Interviewer: The target is an SCP2 domain-containing protein from Triparma, possibly just one domain of it: MSNVDAIFLKIKEALISSNGAKLTRKFPGSCKFIVDCKGSTKILRISLKAKPIVVETGGDAEEKSDLVVTCSDDTFVKLFDGSLKPQQAFVKKLIKIKGKMSLAMKLQAVVKGVRMYGTRAKL

The starting binder is a nanobody: QVQLQESGGGSVQAGGSLRLSCVASGSISSILSTDWYRQAPGKQRELVAGINIFGDTDYGDFVKGRFTISRDNAKNTVYLQMDSLKPEDTAVYYCAALVLEGGEFGPEYWGHGTQVTVSS

Folding the sequences together gives this model.
Amino acid sequence: MSNVDAIFLKIKEALISSNGAKLTRKFPGSCKFIVDCKGSTKILRISLKAKPIVVETGGDAEEKSDLVVTCSDDTFVKLFDGSLKPQQAFVKKLIKIKGKMSLAMKLQAVVKGVRMYGTRAKL
Amino acid sequence: QVQLQESGGGSVQAGGSLRLSCVASGSISSILSTDWYRQAPGKQRELVAGINIFGDTDYGDFVKGRFTISRDNAKNTVYLQMDSLKPEDTAVYYCAALVLEGGEFGPEYWGHGTQVTVSS
């Protein structure tokens, strides 16, 4: 299992958990992560405005996303371990963001919440 | 603080053109992107076009090449050139700016909007 696959699983677990509603309310929209894994591509699709919510791996051309984030696997790992902030990644061109840029503010709050979920699971 | 003011709206016949302007003032060096949205009565606000600090642009699917977003940094102005206008383009058009604050995305600033009316 790659580090990207492990993070995708962590995102799904956090968002469907009993406490996931807090994260869901912070981002009333849809997002697609497109991660370049050294020549292959891994995709995570998230819609927190859907009922039920969508958190699925793989490419599905039928659903448009409000926000699309593209980056390398190394950048993706750093965003979710907290060593790189989303704004810094954007300014340094380590991520490309397309769509409703106003949602980027809300997405960064969800990323922080997902990161904290794994830390608290032992408690 | 950033203030945004739209202008250039008005009434036009179908097939016509309008150029909207969004003039930014205040702490404009902190702007990361400027977007145009529109909202027709009874509908949700939707993205029309956006331009970021790198000059990358994005368009709503309904634009289909009819609109062009551009920026004049000397005038602190973002333009939306709207060609081949249709009655379905009738809406209030808003500019919005996402800024950098405290090493984070946000806050977001909005103009008052400008009305575009396209008659058949």
């Amino acid at each position: 299992m790659s580090n990207v696959d492990a993070i995708f699983l962590k995102i799904k677990e956090a968002l469907i958990s009993s406490n996931g509603a807090k994260l869901t309310r912070k981002f009333p929209g849809s997002c697609k992560f497109i991660v370049d894994c050294k020549g292959s591509t891994k995709i995570l699709r998230i819609s927190l405005k859907a009922k039920p919510i969508v958190v699925e791996t793989g490419g599905d051309a039928e659903e448009k996303s409000d926000l699309v984030v593209t980056c390398s696997d190394d950048t993706f790992v750093k965003l979710f371990d907290g060593s790189l902030k989303p704004q810094q990644a954007f300014v340094k061109k380590l991520i490309k963001i397309k769509g409703k840029m106003s949602l980027a503010m809300k997405l960064q709050a969800v990323v922080k919440g997902v990161r904290m979920y794994g830390t608290r699971a032992k408690l | 603080q950033v203030q945004l003011q739209e202008s250039g709206g008005g009434s036009v016949q179908a097939g016509g053109s309008l150029r909207l302007s969004c003039v930014a003032s205040g702490s404009i060096s902190s702007i990361l992107s400027t977007d145009w949205y529109r909202q027709a009565p009874g509908k949700q606000r939707e993205l029309v076009a956006g331009i970021n600090i790198f000059g990358d642009t994005d368009y709503g699917d309904f634009v289909k090449g009819r609109f062009t977003i551009s920026r004049d940094n000397a005038k602190n102005t973002v333009y939306l050139q709207m060609d081949s206008l249709k009655p379905e383009d009738t809406a209030v058009y808003y500019c919005a700016a996402l800024v950098l604050e405290g090493g984070e995305f946000g806050p977001e600033y909005w103009g008052h909007g400008t009305q575009v009316t396209v008659s058949s």

Where do they meet?

Designer: On a patch of target helices, strand and loops running roughly from Lys85 to Gln108, with hydrophobic Phe90, Met101 and Met105 among several lysines. The nanobody approaches mainly through CDR2 and CDR3. Numbering is sequential along each chain, with no antibody scheme. Every structure and binding effect here is computed, not measured.

Interviewer: Would tyrosine in place of Asp56, in the binder's CDR2, leave binding unaffected?

Designer: No, binding is predicted to drop, so the starting design remains the baseline. Asp56 has no stable contact with the target, and the tyrosine design cannot be placed reliably. The contacts don't explain the loss.

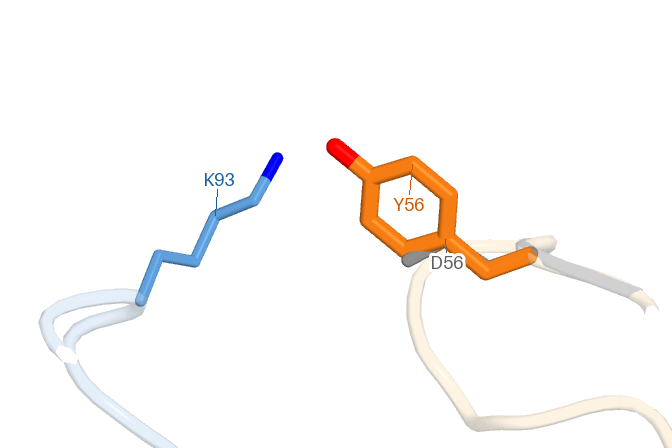
Tyrosine (orange) in place of Asp56 (gray), overlaid on the baseline pose, with target Lys93 (blue). In every panel, a dashed line is a polar contact in that particular model; the text goes by what most predictions agree on, which may be fewer bonds.

Interviewer: Does leucine in place of Phe54, also in CDR2, reduce affinity?

Designer: Yes, predicted affinity decreases. Phe54 rests against the target's Phe90, Val91 and Lys93, while the leucine design has no dependable pose. Leucine may give up some of the ring's surface without offering another kind of interaction.

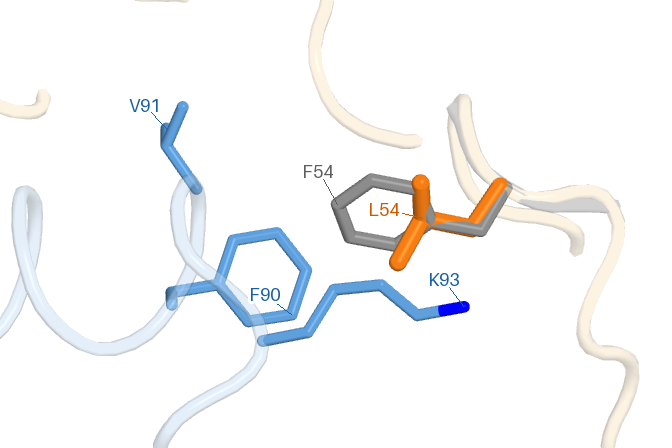
Leucine in place of Phe54, overlaid on the baseline pose, with target Phe90, Val91 and Lys93.

Interviewer: Is aspartate in place of Glu108, in CDR3, likely to hurt the interaction?

Designer: Yes, it is expected to. Glu108 lies against the target's Ser102 and hydrogen-bonds to it. With aspartate, the binding arrangement becomes uncertain. The charge is the same but the side chain is a carbon shorter, so reach may matter.

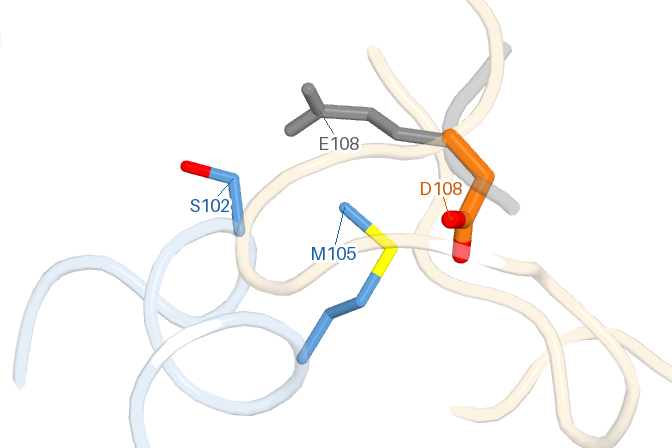
Aspartate in place of Glu108, overlaid on the baseline pose, with target Ser102 and Met105.

Interviewer: With isoleucine in place of Asn52, in CDR2, does the design bind less well than the baseline?

Designer: Yes, less well in the prediction. Asn52 sits against the target's Phe90, which might seem to invite a hydrophobic residue, yet the isoleucine design finds no convincing pose. Its branched shape or lack of an amide could be responsible.

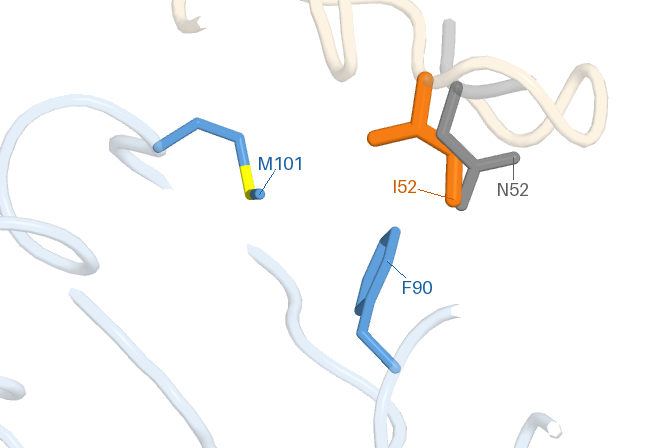
Isoleucine in place of Asn52, with target Phe90 and Met101.

Interviewer: Assess phenylalanine in place of Leu100, in CDR3. Does it gain or lose affinity?

Designer: It is predicted to lose affinity. Leu100 leans on the target's Gln87, and with phenylalanine the complex is poorly defined. A rigid ring may fit less easily against that helix. The baseline is still the starting design.

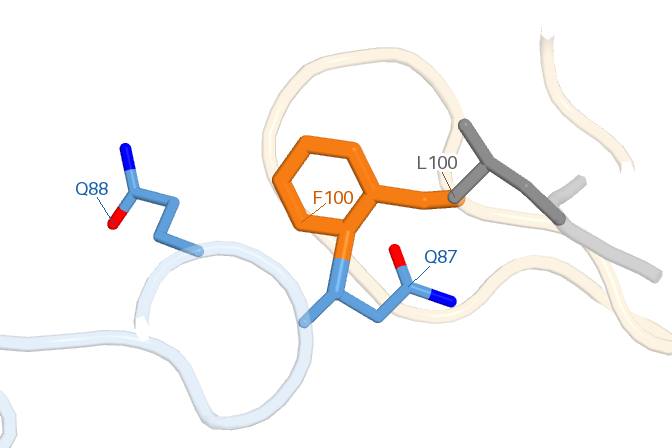
Phenylalanine in place of Leu100, with target Gln87 and Gln88.

Interviewer: Would binding be unaffected by glutamine in place of Phe54?

Designer: No, predicted binding rises, and this design becomes the baseline. Glutamine gives up the ring's contacts with target Val91 and Lys93, but stays against Phe90 and hydrogen-bonds to the backbone of Phe90 and Ile95. Leucine's side chain cannot form such bonds, which may explain their different outcomes.

The neighbours adjust too. Binder Asn52 gains a hydrogen bond to the backbone of target Ile97 and contact with Met101, and binder Ile53 meets target Phe90. Meanwhile, binder Leu47 leaves target Gly99, and binder Asp58 loses both its contact with target Lys98 and its hydrogen bond to the Gly99 backbone.

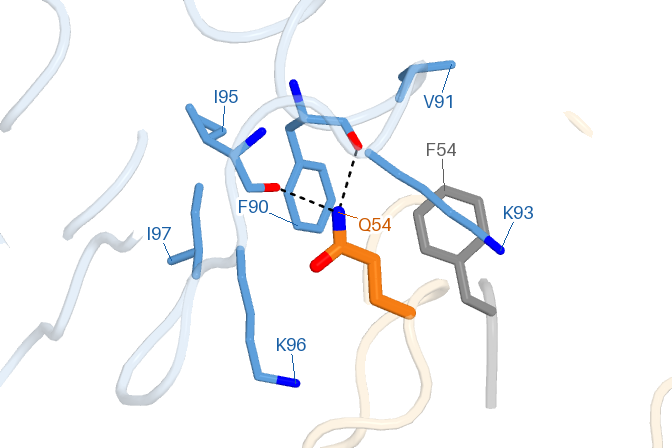
Glutamine in place of Phe54, with target Phe90, Val91, Lys93, Ile95, Lys96 and Ile97.

Interviewer: Does leucine in place of Phe105, in CDR3, lower affinity?

Designer: Yes, computed affinity falls sharply. The binder's ring nestles among the target's Pro86, Gln87, Phe90, Met105 and Gln108, bridging two helices. The leucine design has no reliable placement, perhaps because a smaller, nonaromatic side chain cannot fill that space.

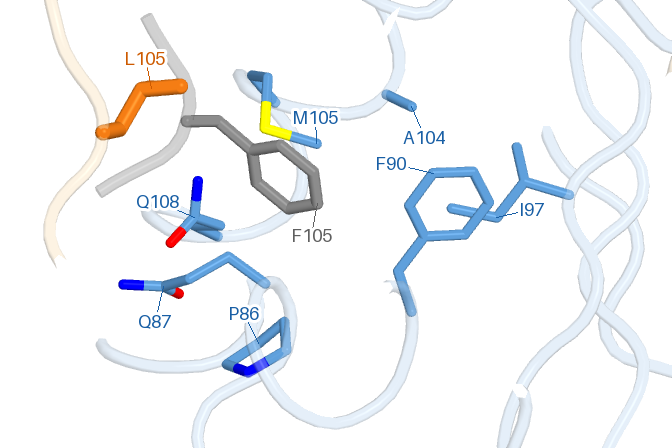
Leucine in place of Phe105, with target Pro86, Gln87, Phe90, Met105 and Gln108.

Interviewer: Could you tell me whether tryptophan in place of Ser33, in CDR1, is likely to hurt?

Designer: It is predicted to hurt badly. The small serine already touches the target's Met101, and with tryptophan no trustworthy pose emerges. There is probably too little room for so large a side chain.

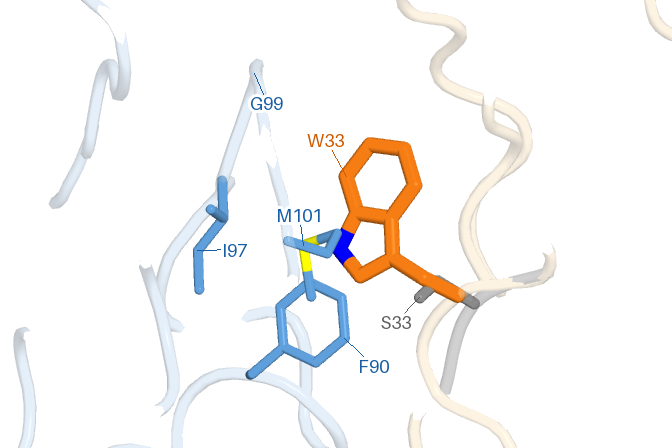
Tryptophan in place of Ser33, overlaid on the baseline pose, with target Phe90, Ile97, Gly99 and Met101.

Interviewer: Does the design with serine in place of Asn52 bind less well than the baseline?

Designer: Yes, its modelled binding is weaker. Asn52 now touches the target's Phe90 and Met101 while bonding to the Ile97 backbone. Serine leaves the pose in doubt. It is polar too, but may be too short to do both jobs.

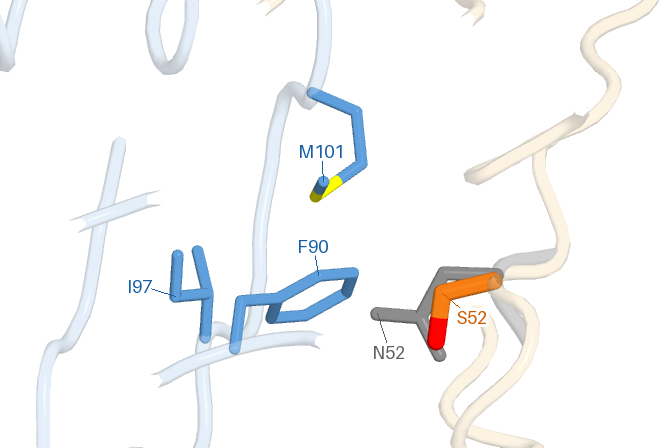
Serine in place of Asn52, with target Phe90, Ile97 and Met101.

Interviewer: Is isoleucine in place of Phe105 likely to gain or lose affinity?

Designer: The prediction is a large loss. The ring's fit between the target's helices gives way to an uncertain arrangement. Isoleucine is hydrophobic, but like leucine it lacks the broad, flat face that seems to suit the space beside target Phe90.

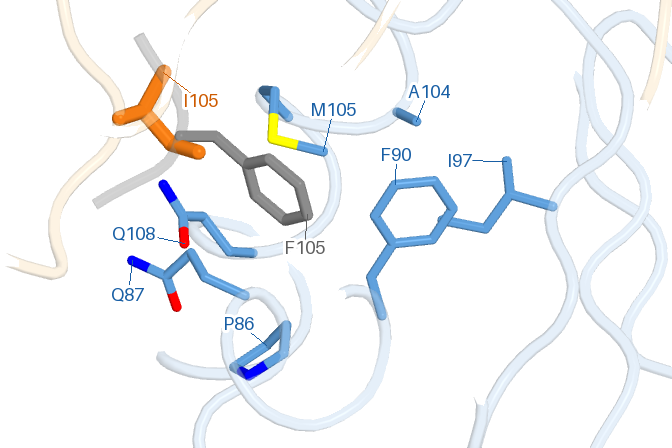
Isoleucine in place of Phe105, with target Pro86, Gln87, Phe90, Met105 and Gln108.

Interviewer: Would serine in place of Ile53, in CDR2, leave binding as it is?

Designer: No, binding is expected to drop. Isoleucine presses against the target's Phe90, whereas serine only grazes it. The loss probably reflects less hydrophobic cover for that ring.

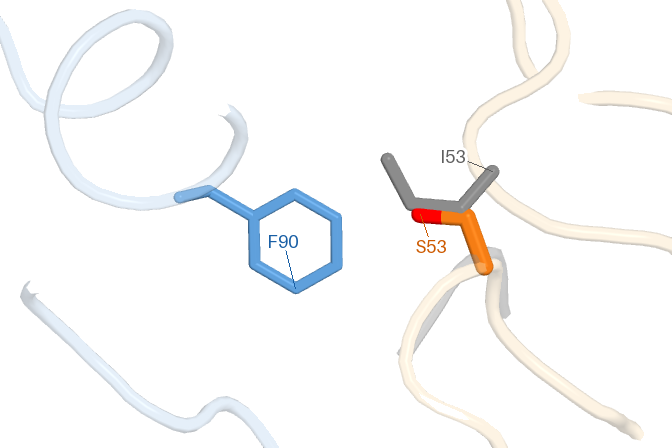
Serine in place of Ile53, with target Phe90.

Interviewer: Does leucine in place of Asn52 reduce affinity?

Designer: Yes, by a wide margin in the prediction, and the design has no clear pose. Leucine is close to asparagine in size and shape, but its side chain cannot hydrogen-bond to the target's Ile97 backbone. That suggests the amide matters, beyond simply filling space by target Phe90 and Met101.

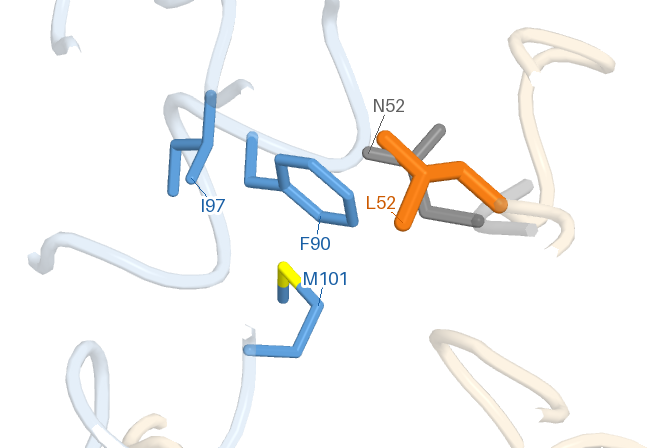
Leucine in place of Asn52, with target Phe90, Ile97 and Met101.

Interviewer: Is methionine in place of Phe105 likely to harm the interaction?

Designer: Yes, the predicted harm is severe. Where phenylalanine spans the target's surface from Pro86 to Met105, methionine yields no settled arrangement. Even a flexible hydrophobic chain apparently cannot stand in for the ring. The Gln54 design remains the baseline.

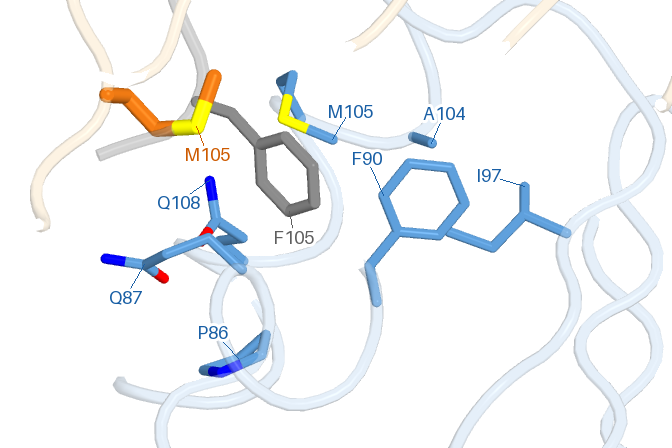
Methionine in place of Phe105, with target Pro86, Gln87, Phe90, Met105 and Gln108.

Interviewer: With tyrosine in place of Glu108, does the design bind less well than the baseline?

Designer: No, it is predicted to bind far better, and it becomes the baseline. By this stage Glu108 only brushes the target's Ser102. Tyrosine hydrogen-bonds to that residue's backbone and lies against both Ser102 and Met105. A long side chain with a ring and a polar tip seems to suit this helix, consistent with the shorter aspartate faring poorly.

Elsewhere, binder Gln54 adds a hydrogen bond to the backbone of target Ile97. Binder Asp56 loses the contact and salt bridge it has with target Lys96 in the preceding baseline.

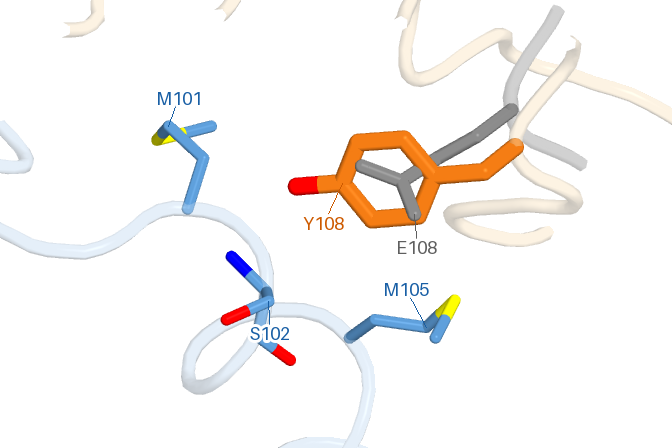
Tyrosine in place of Glu108, with target Met101, Ser102 and Met105.

Interviewer: Assess tyrosine in place of Asn52. Does affinity go up or down?

Designer: Computed affinity goes down steeply. Asparagine fits against the target's Phe90 and Met101 while bonding to the Ile97 backbone, and the tyrosine design cannot be positioned with confidence. Tyrosine can hydrogen-bond, but its hydroxyl sits beyond a bulky ring, probably too far out for this spot.

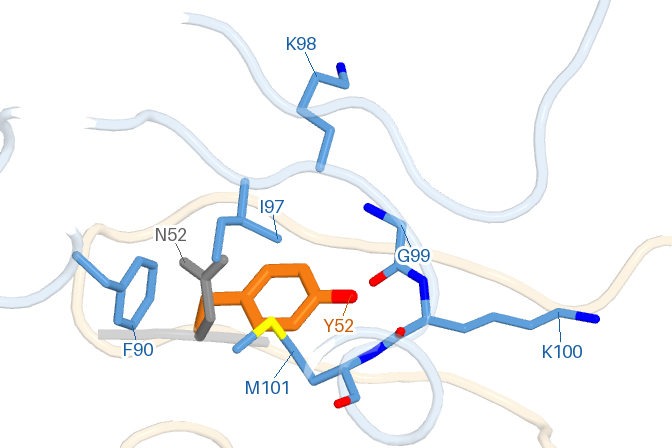
Tyrosine in place of Asn52, overlaid on the baseline pose, with target Phe90 and Ile97 through Met101.

Interviewer: On this baseline, would tyrosine in place of Asp56 leave binding unaffected?

Designer: No, predicted binding rises, and the change is kept. Aspartate touches the target's Lys98, while tyrosine lies against both Lys96 and Lys98. Lysine's long hydrocarbon stem can make a good partner for an aromatic ring. Binder Glu104 also gains a salt bridge with target Lys85 and a hydrogen bond to Gln87, and binder Phe105 trades contact with target Gln108 for Ala104.

The same change ranks worse on the starting design. Its benefit therefore appears to depend on the binder's Gln54, Tyr108 or both, though these designs cannot tell us which.

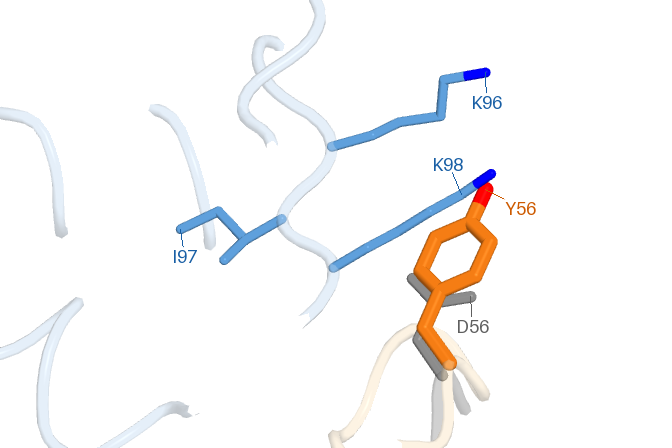
Tyrosine in place of Asp56, with target Lys96, Ile97 and Lys98.

Interviewer: Which design is best overall?

Designer: The one with glutamine in place of Phe54, tyrosine in place of Asp56 and tyrosine in place of Glu108. It is predicted to bind far better than the start, with a confidently modelled interface.

Its sequence is: QVQLQESGGGSVQAGGSLRLSCVASGSISSILSTDWYRQAPGKQRELVAGINIQGYTDYGDFVKGRFTISRDNAKNTVYLQMDSLKPEDTAVYYCAALVLEGGEFGPYYWGHGTQVTVSS

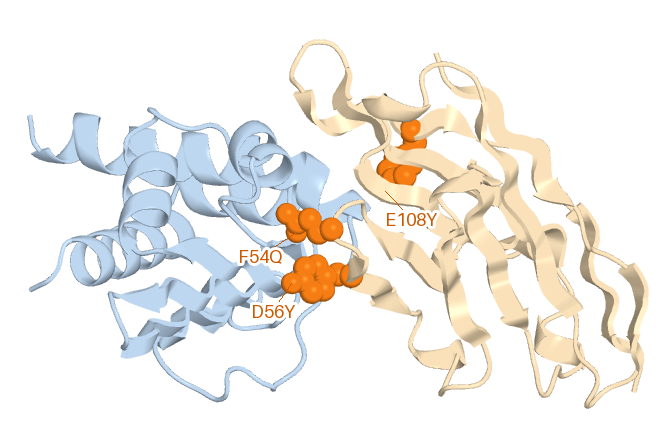
The whole final complex, with the target pale blue, the binder pale orange and the side chains that differ from the start as orange spheres.

Interviewer: What does this target want from a binder?

Designer: The predictions favor close packing around the target's Phe90, Met101 and Met105, together with hydrogen bonds to its exposed backbone. In the binder's CDR3, that means phenylalanine at 105 to bridge the helices, tyrosine at 108 to reach target Ser102 and Met105, and leucine at 100 beside target Gln87. In CDR2, they favor amides at 52 and 54 to bond with the backbone around target Ile97, with hydrophobic isoleucine between them. With Gln54 and Tyr108 present, tyrosine at 56 suits the target's Lys96 and Lys98.

They argue against nonaromatic replacements for the binder's Phe105, any of the tried substitutes for Asn52, leucine at 54, and shortening the side chain at 53 or 108. Extra bulk also fares poorly, as tryptophan at 33 or phenylalanine at 100. Several of these designs lack a reliable pose, so the reasons for their losses remain inferences.